Designing a nanobody against a bacterial DNA repair methyltransferase

The target was a bacterial methylated-DNA--[protein]-cysteine S-methyltransferase, or possibly one domain of it.

Target sequence: MVPPASEYKNLTPFQRRVYETVLLIRPGEVRSYKWVAKKAGFPGAHRAVGQALKRNPYIGIVPCHRVIKNDGSLGGFAKGEGAKRKLLKREGVDVK

The site comprised the target's N-terminal loop, the helix after it, and a later loop carrying Tyr58 and Ile61. The binder was a 125-residue nanobody, numbered sequentially along its chain rather than by an antibody scheme.

Starting design: EVQLVESGGGLVEAGGSLRLSCVASGLSTLILSMAWFRQVPGQEREFVSHISPDGSSTYYADSVKGRFTISRDNAKNAMYLQMNELKPDDTAVYYCAAGMPPEDGVDIASEYTFWGQGTQVTVSS

Predicted complex (target, then binder):
């Protein structure tokens, strides 16, 4: 489902680059927040990548669940970690 | 990997028509704007047409208004350009592009992230 046009108009250039970058990550693959930041053209901005993915208005289309910490862990203990792990497991990825 | 593949180019007499297609693979274009650009060798890419993700908003360069129609089929991950009343000045390589340009930058090539390899359109007089 495509979000309303008002949400498109409110995306920052940073958010646009991040969401486009995450679209490159295929099912069964994961990438780090650091990788996403660098690939999007903002090396070092990995915490800001995390915030952009939390605000992702394209749930189910932009696969933010495929972005994890550089050490292989999920990236925090927010309420979404259980759902994130389940989605990754469906794609054949086990993350501790 | 991501590929945008154009097809439908060719040689056509002035006044004729062609229909270009662009199909994406390795990337869902559902949330992306899509556009056609064209290029004559030795010149910069020129904007042709833009279509919003849901297809509700279209925009055309003045040189093609009324002759070209952009459309998309999100179920097929595809975009099209119907080109009618073709002129020799329309001769170029036509490129498919996809991205998330700002509303005031839909005609700016650098605002599009994903690009096809191009298809040649040649219009003879």
């Amino acid at each position: 489902m495509v979000p309303p046009a008002s949400e498109y108009k409110n995306l920052t250039p940073f958010q646009r680059r991040v969401y486009e970058t995450v679209l490159l990550i295929r099912p069964g693959e994961v990438r780090s927040y650091k990788w996403v930041a660098k690939k999007a053209g903002f090396p070092g901005a990995h915490r800001a990548v995390g915030q952009a993915l939390k605000r992702n208005p394209y749930i189910g289309i932009v696969p933010c669940h495929r972005v994890i910490k550089n050490d292989g862990s999920l990236g925090g203990f927010a309420k979404g970690e259980g759902a994130k792990r389940k989605l990754l497991k469906r794609e054949g990825v086990d993350v501790k | 990997e991501v590929q945008l593949v154009e097809s439908g180019g060719g040689l056509v007499e002035a006044g004729g028509s062609l229909r270009l297609s662009c199909v994406a693979s390795g990337l869902s274009t559902l949330i992306l704007s899509m556009a056609w650009f064209r290029q004559v060798p030795g010149q910069e890419r020129e904007f042709v047409s833009h279509i919003s993700p849901d297809g509700s908003s279209t925009y055309y360069a003045d040189s093609v208004k009324g002759r070209f129609t952009i459309s998309r089929d999100n179920a097929k991950n595809a975009m099209y350009l119907q080109m009618n009343e073709l002129k020799p000045d329309d001769t170029a390589v036509y490129y498919c592009a996809a991205g998330m340009p700002p509303e005031d930058g839909v005609d700016i090539a650098s605002e599009y992230t994903f690009w096809g390899q191009g298809t040649q359109v040649t219009v003879s007089s």

At the start, the binder's CDR1 loop lay against target Val2, Leu23, Tyr58 and Ile61, CDR2 touched Tyr8, and CDR3 ran along the helix near Arg16 and Glu20. All structures here were computed, and every statement about binding is a prediction from a modelled interface, not a measurement.

The first trial was L30F, and the variant was predicted to bind more weakly than the starting design. Binder Leu30, in CDR1, had packed on target Val2 and Ile61. With phenylalanine, no reliable complex emerged, perhaps because a rigid ring fitted this hydrophobic patch poorly.

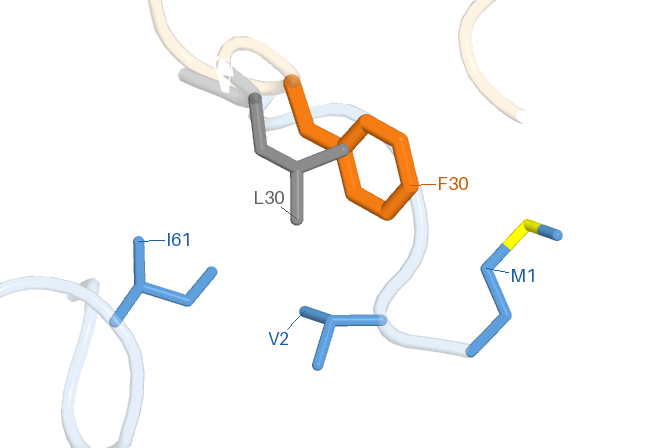
L30F near target Met1, Val2 and Ile61, with the old side chain gray, the new one orange and target residues blue. The close-ups each come from a single predicted structure, whose polar contacts are dashed; the description keeps to bonds found in a majority of the models.

G99L likely disfavored complex formation, and strongly. Binder Gly99, in CDR3, had only grazed target Glu20, and the leucine variant could not be placed with confidence. A branched, nonpolar side chain may have sat badly beside that acidic group.

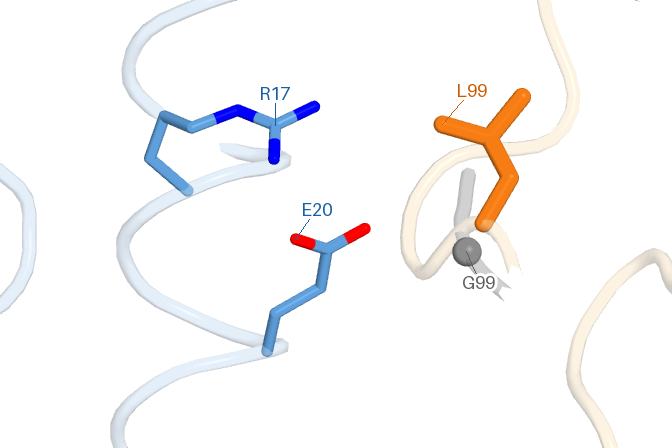
G99L laid onto the earlier pose, near target Arg17 and Glu20.

M100E was flagged as probably far looser than the best design so far. Binder Met100 had packed on target Arg16, Glu20 and Tyr58, with backbone hydrogen bonds to the first two. Glutamate left the binding mode uncertain, plausibly because it traded nonpolar packing for a negative charge next to Glu20.

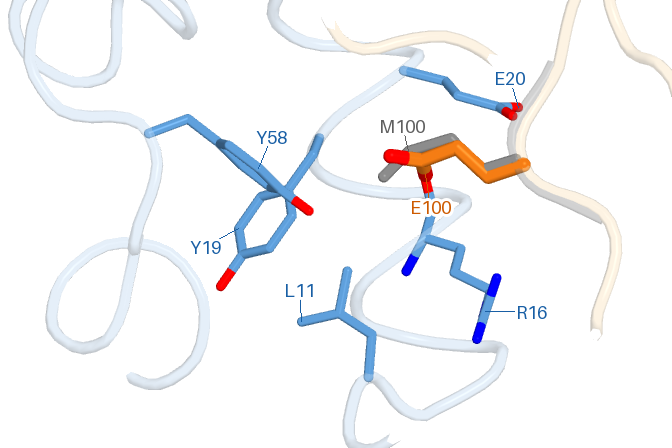
M100E laid onto the earlier pose, near target Arg16, Glu20 and Tyr58.

With L30M, predicted affinity stayed about where it was. Methionine packed on target Val2 and Ile61 just as leucine had, suggesting that a flexible chain could adapt where the ring could not. Leucine was retained.

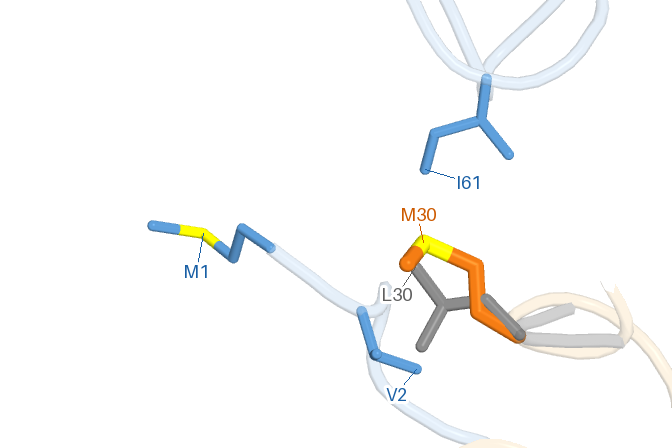
L30M near target Met1, Val2 and Ile61.

The G99R variant was predicted to bind about as well as the best design so far. Arginine brought a like charge close to target Arg16. Binder Pro101 gained packing on target Tyr8, while Met100 lost its backbone hydrogen bond to Arg16 and Glu103 its salt bridge to Lys9. Since arginine was tolerated, size alone could not explain the leucine result. Glycine stayed.

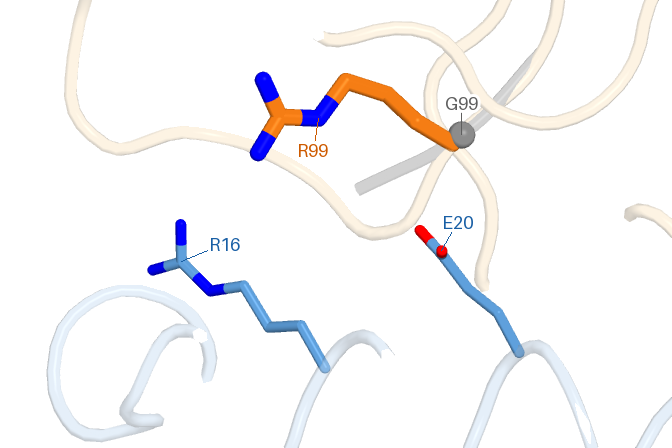
G99R near target Arg16 and Glu20.

L32E likely hindered complex formation severely. Binder Leu32, in CDR1, had lightly touched target Leu23, and the variant had no dependable pose. A carboxylate would be a poor neighbor for both Leu23 and the nearby Glu20.

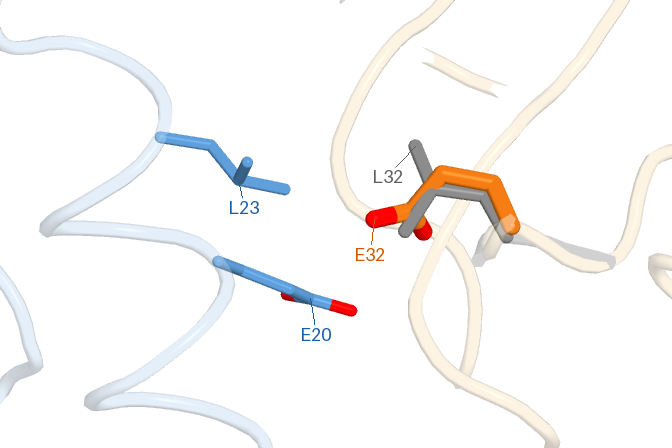
L32E laid onto the earlier pose, near target Glu20 and Leu23.

E103G came out as probably tighter than the best design so far. Binder Glu103, in CDR3, gave up its salt bridge with target Lys9, and glycine made no steady contact. Yet binder Glu111 gained a salt bridge with target Arg16, Met100 packed on Tyr19, and Pro101 on Tyr8. Leu30 lost Ile61, and Met100 its backbone bond to Arg16. Glycine may have let the loop settle more favorably, and it was carried forward.

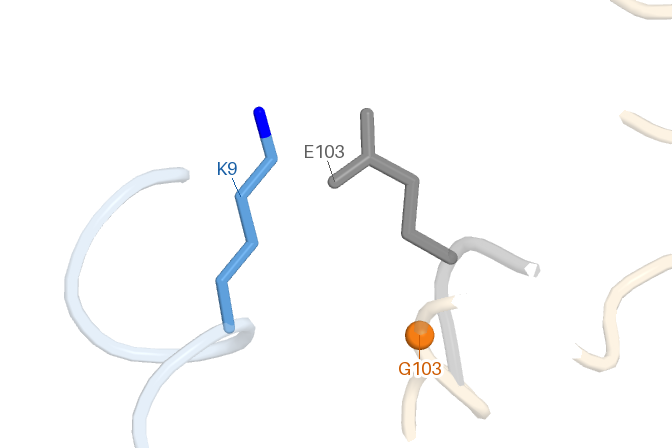
E103G near target Lys9.

With P102L, predicted affinity rose. Binder Pro102 had only brushed target Arg16, whereas leucine packed on both Arg16 and Pro13. The pose shifted: binder Ile31 and Ser33 gained backbone hydrogen bonds to target Tyr8, and Leu30 moved from Val2 to Ile61, while Pro53 lost Tyr8 and Met100 lost Tyr19. Added nonpolar contact and a freer backbone may both have helped. The best design so far became E103G+P102L.

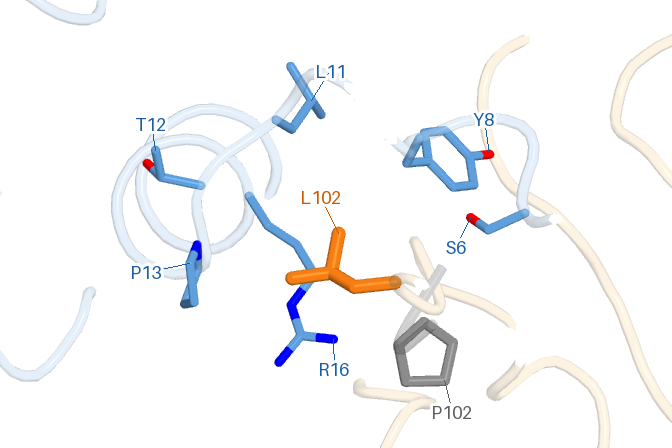
P102L near target Tyr8, Pro13 and Arg16.

Against that design, the P101V variant was predicted to bind more weakly. Binder Pro101 had packed on target Tyr8 and made a backbone hydrogen bond to Ser6, but valine hardly reached Tyr8. As the pose shifted, contacts with target Glu7 and Pro13 were lost, and others formed with Val2, Pro3 and Tyr8. Proline probably held the loop in a useful shape, and it was kept.

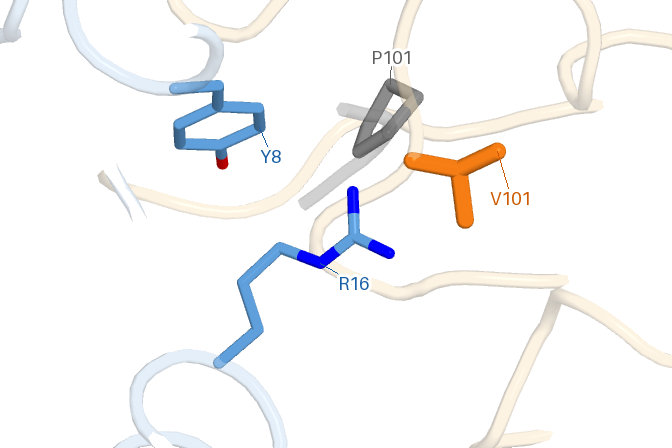
P101V near target Tyr8 and Arg16.

Y59W likely left complex formation essentially unaffected. Binder Tyr59, beside CDR2, had packed along target Met1 through Pro4 and hydrogen bonded to the Met1 backbone. Tryptophan kept the packing without that bond, so an aromatic face seemed to be enough. Tyrosine remained.

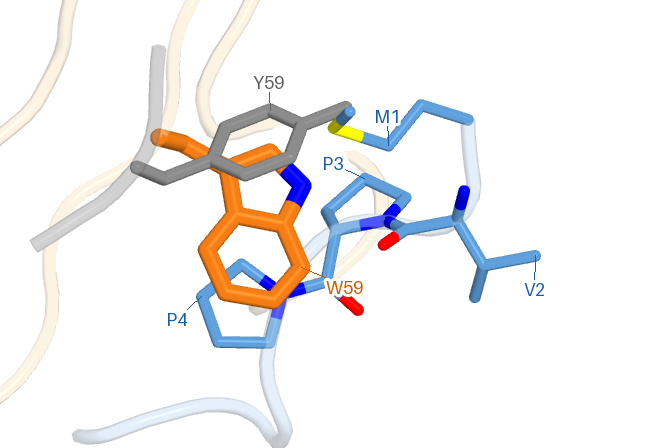
Y59W near target Met1, Val2, Pro3 and Pro4.

S52Q looked probably indistinguishable from the best design so far. Binder Ser52, in CDR2, had packed on target Glu7, and the longer glutamine made only glancing contact. That packing apparently mattered little, and serine stayed.

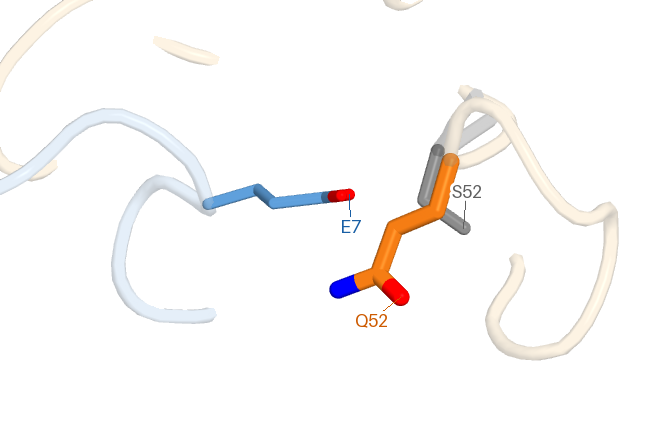
S52Q near target Glu7.

With L32Y, predicted affinity fell sharply. Binder Leu32 by now packed on target Leu23, and tyrosine yielded no trustworthy pose. Together with the glutamate result, this suggested a need for a nonpolar side chain of moderate size.

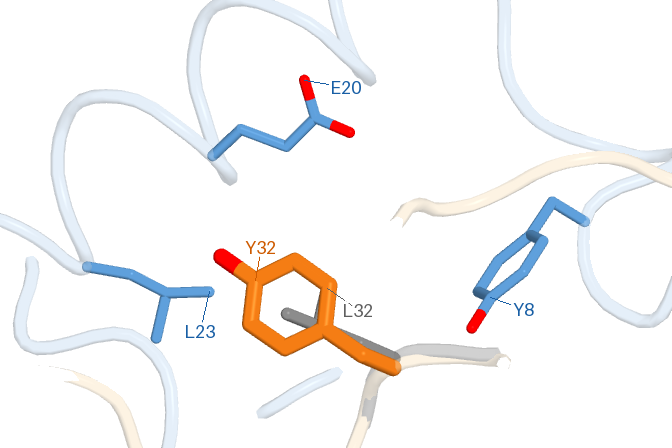
L32Y laid onto the earlier pose, near target Tyr8, Glu20 and Leu23.

The T113F variant and the best design so far were predicted to bind about equally. Binder Thr113, in CDR3, had hydrogen bonded to target Arg17 and Glu20, and phenylalanine packed on both instead. Packing seemed to compensate for the lost bonds, but the mutation was not adopted.

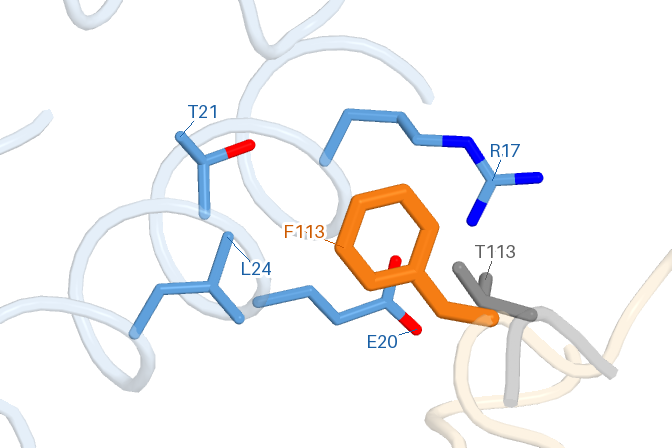
T113F near target Arg17, Glu20, Thr21 and Leu24.

P53S likely favored complex formation. Binder Pro53, in CDR2, had simply packed on target Glu7, whereas serine hydrogen bonded to it through both backbone and side chain. Binder Ser33 also gained hydrogen bonds to Glu7 and Tyr8, though Ser52 lost its packing on Glu7. Serine offers a backbone NH and a hydroxyl, both absent from proline and well suited to a carboxylate. The best design so far became E103G+P102L+P53S.

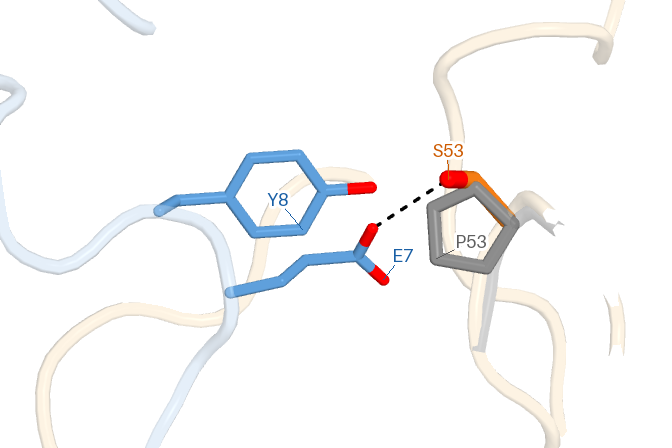
P53S near target Glu7 and Tyr8.

T113W was flagged as probably much looser than this design. Binder Thr113 had packed on and hydrogen bonded to target Glu20, and tryptophan gave no convincing complex. Phenylalanine had been tolerated before P53S, so the larger double ring may have exceeded the available room.

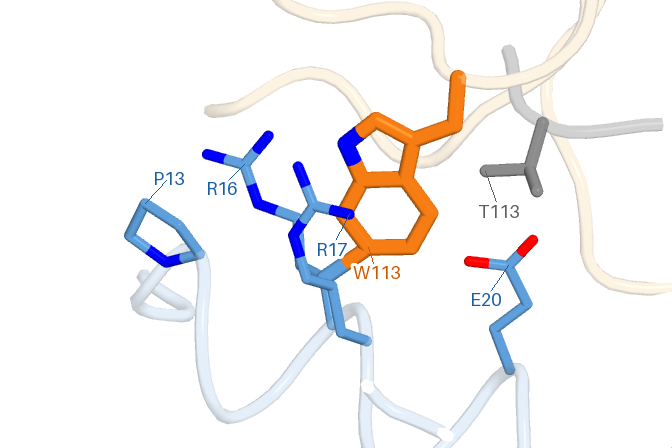
T113W laid onto the earlier pose, near target Arg16, Arg17 and Glu20.

With L102V, predicted affinity held about steady. The shorter valine kept leucine's packing on target Arg16 but not on Pro13, while binder Asp104 gained packing on target Pro3. Reaching Pro13 therefore seemed dispensable. Leucine was kept.

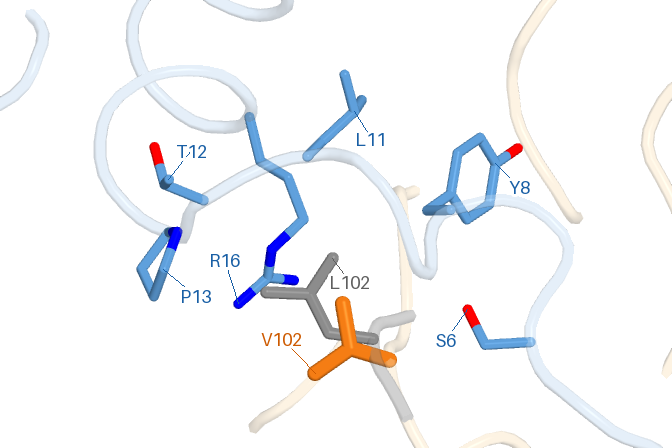
L102V near target Pro13 and Arg16.

The L27I variant was expected to bind much like the best design so far. At this CDR1 position, leucine and isoleucine both packed on target Leu23, as suits two similar hydrophobic side chains. Leucine stayed.

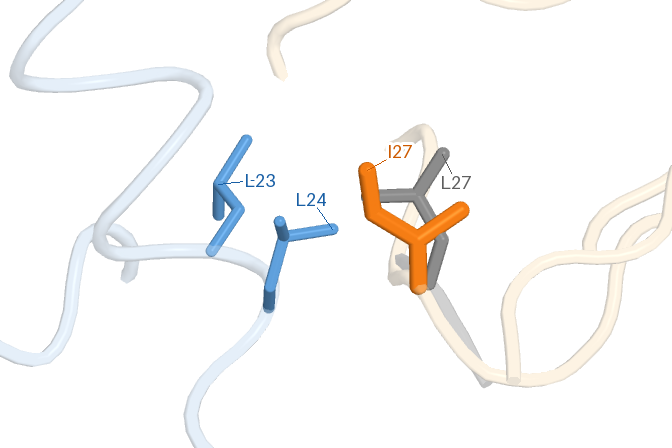
L27I near target Leu23 and Leu24.

F114M likely disfavored complex formation. Binder Phe114, at the end of CDR3, had packed on target Glu20 and Leu24, while methionine reached only Glu20. Binder Thr113 gained packing on target Arg17, but Gly103 lost a backbone hydrogen bond with Ser6. The broad ring probably covered the helix better, and it was retained.

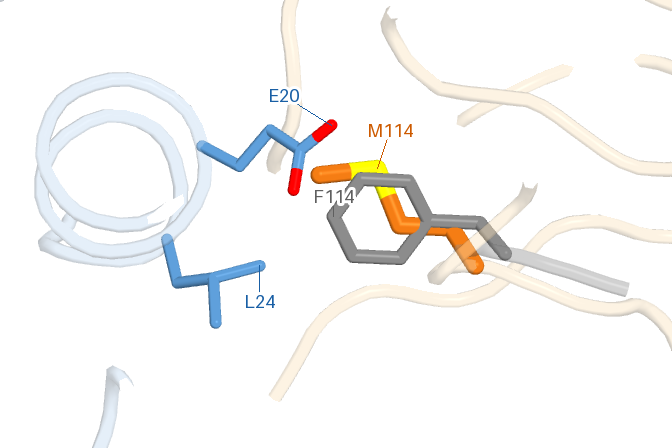
F114M near target Glu20 and Leu24.

The best design overall was E103G+P102L+P53S, predicted to bind far better than the start, with a confidently modelled interface.

Final design: EVQLVESGGGLVEAGGSLRLSCVASGLSTLILSMAWFRQVPGQEREFVSHISSDGSSTYYADSVKGRFTISRDNAKNAMYLQMNELKPDDTAVYYCAAGMPLGDGVDIASEYTFWGQGTQVTVSS

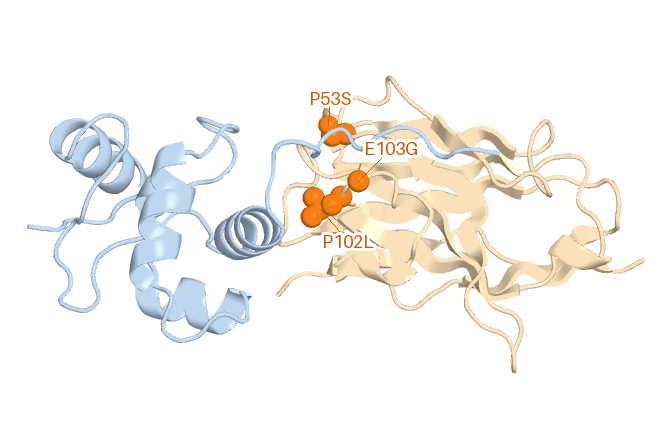
The final complex, with the target pale blue, the binder pale orange and the side chains that differ from the start as orange spheres.

The predictions favored a binder that combined hydrogen bonds to the target's N-terminal loop with nonpolar packing on its helix. In the loop, target Glu7 and Tyr8 suited small polar side chains, binder Ser33 and Ser53, while Met1 through Pro4 accepted tyrosine or tryptophan at binder position 59. The patch of target Leu23, Tyr58 and Ile61 suited aliphatic residues at binder positions 27, 30, 31 and 32.

In CDR3, the predictions favored methionine at 100 against target Arg16, Glu20 and Tyr58, proline at 101 on Tyr8, leucine or valine at 102 on Arg16, and phenylalanine at 114 on Glu20 and Leu24. Glycine at 103 was preferred over a salt-bridging glutamate, with binder Glu111 pairing with target Arg16 instead. The changes predicted to be worth avoiding were acidic side chains near target Glu20 at binder positions 32 and 100, phenylalanine at 30, tyrosine at 32, leucine at 99, valine at 101, tryptophan at 113 and methionine at 114.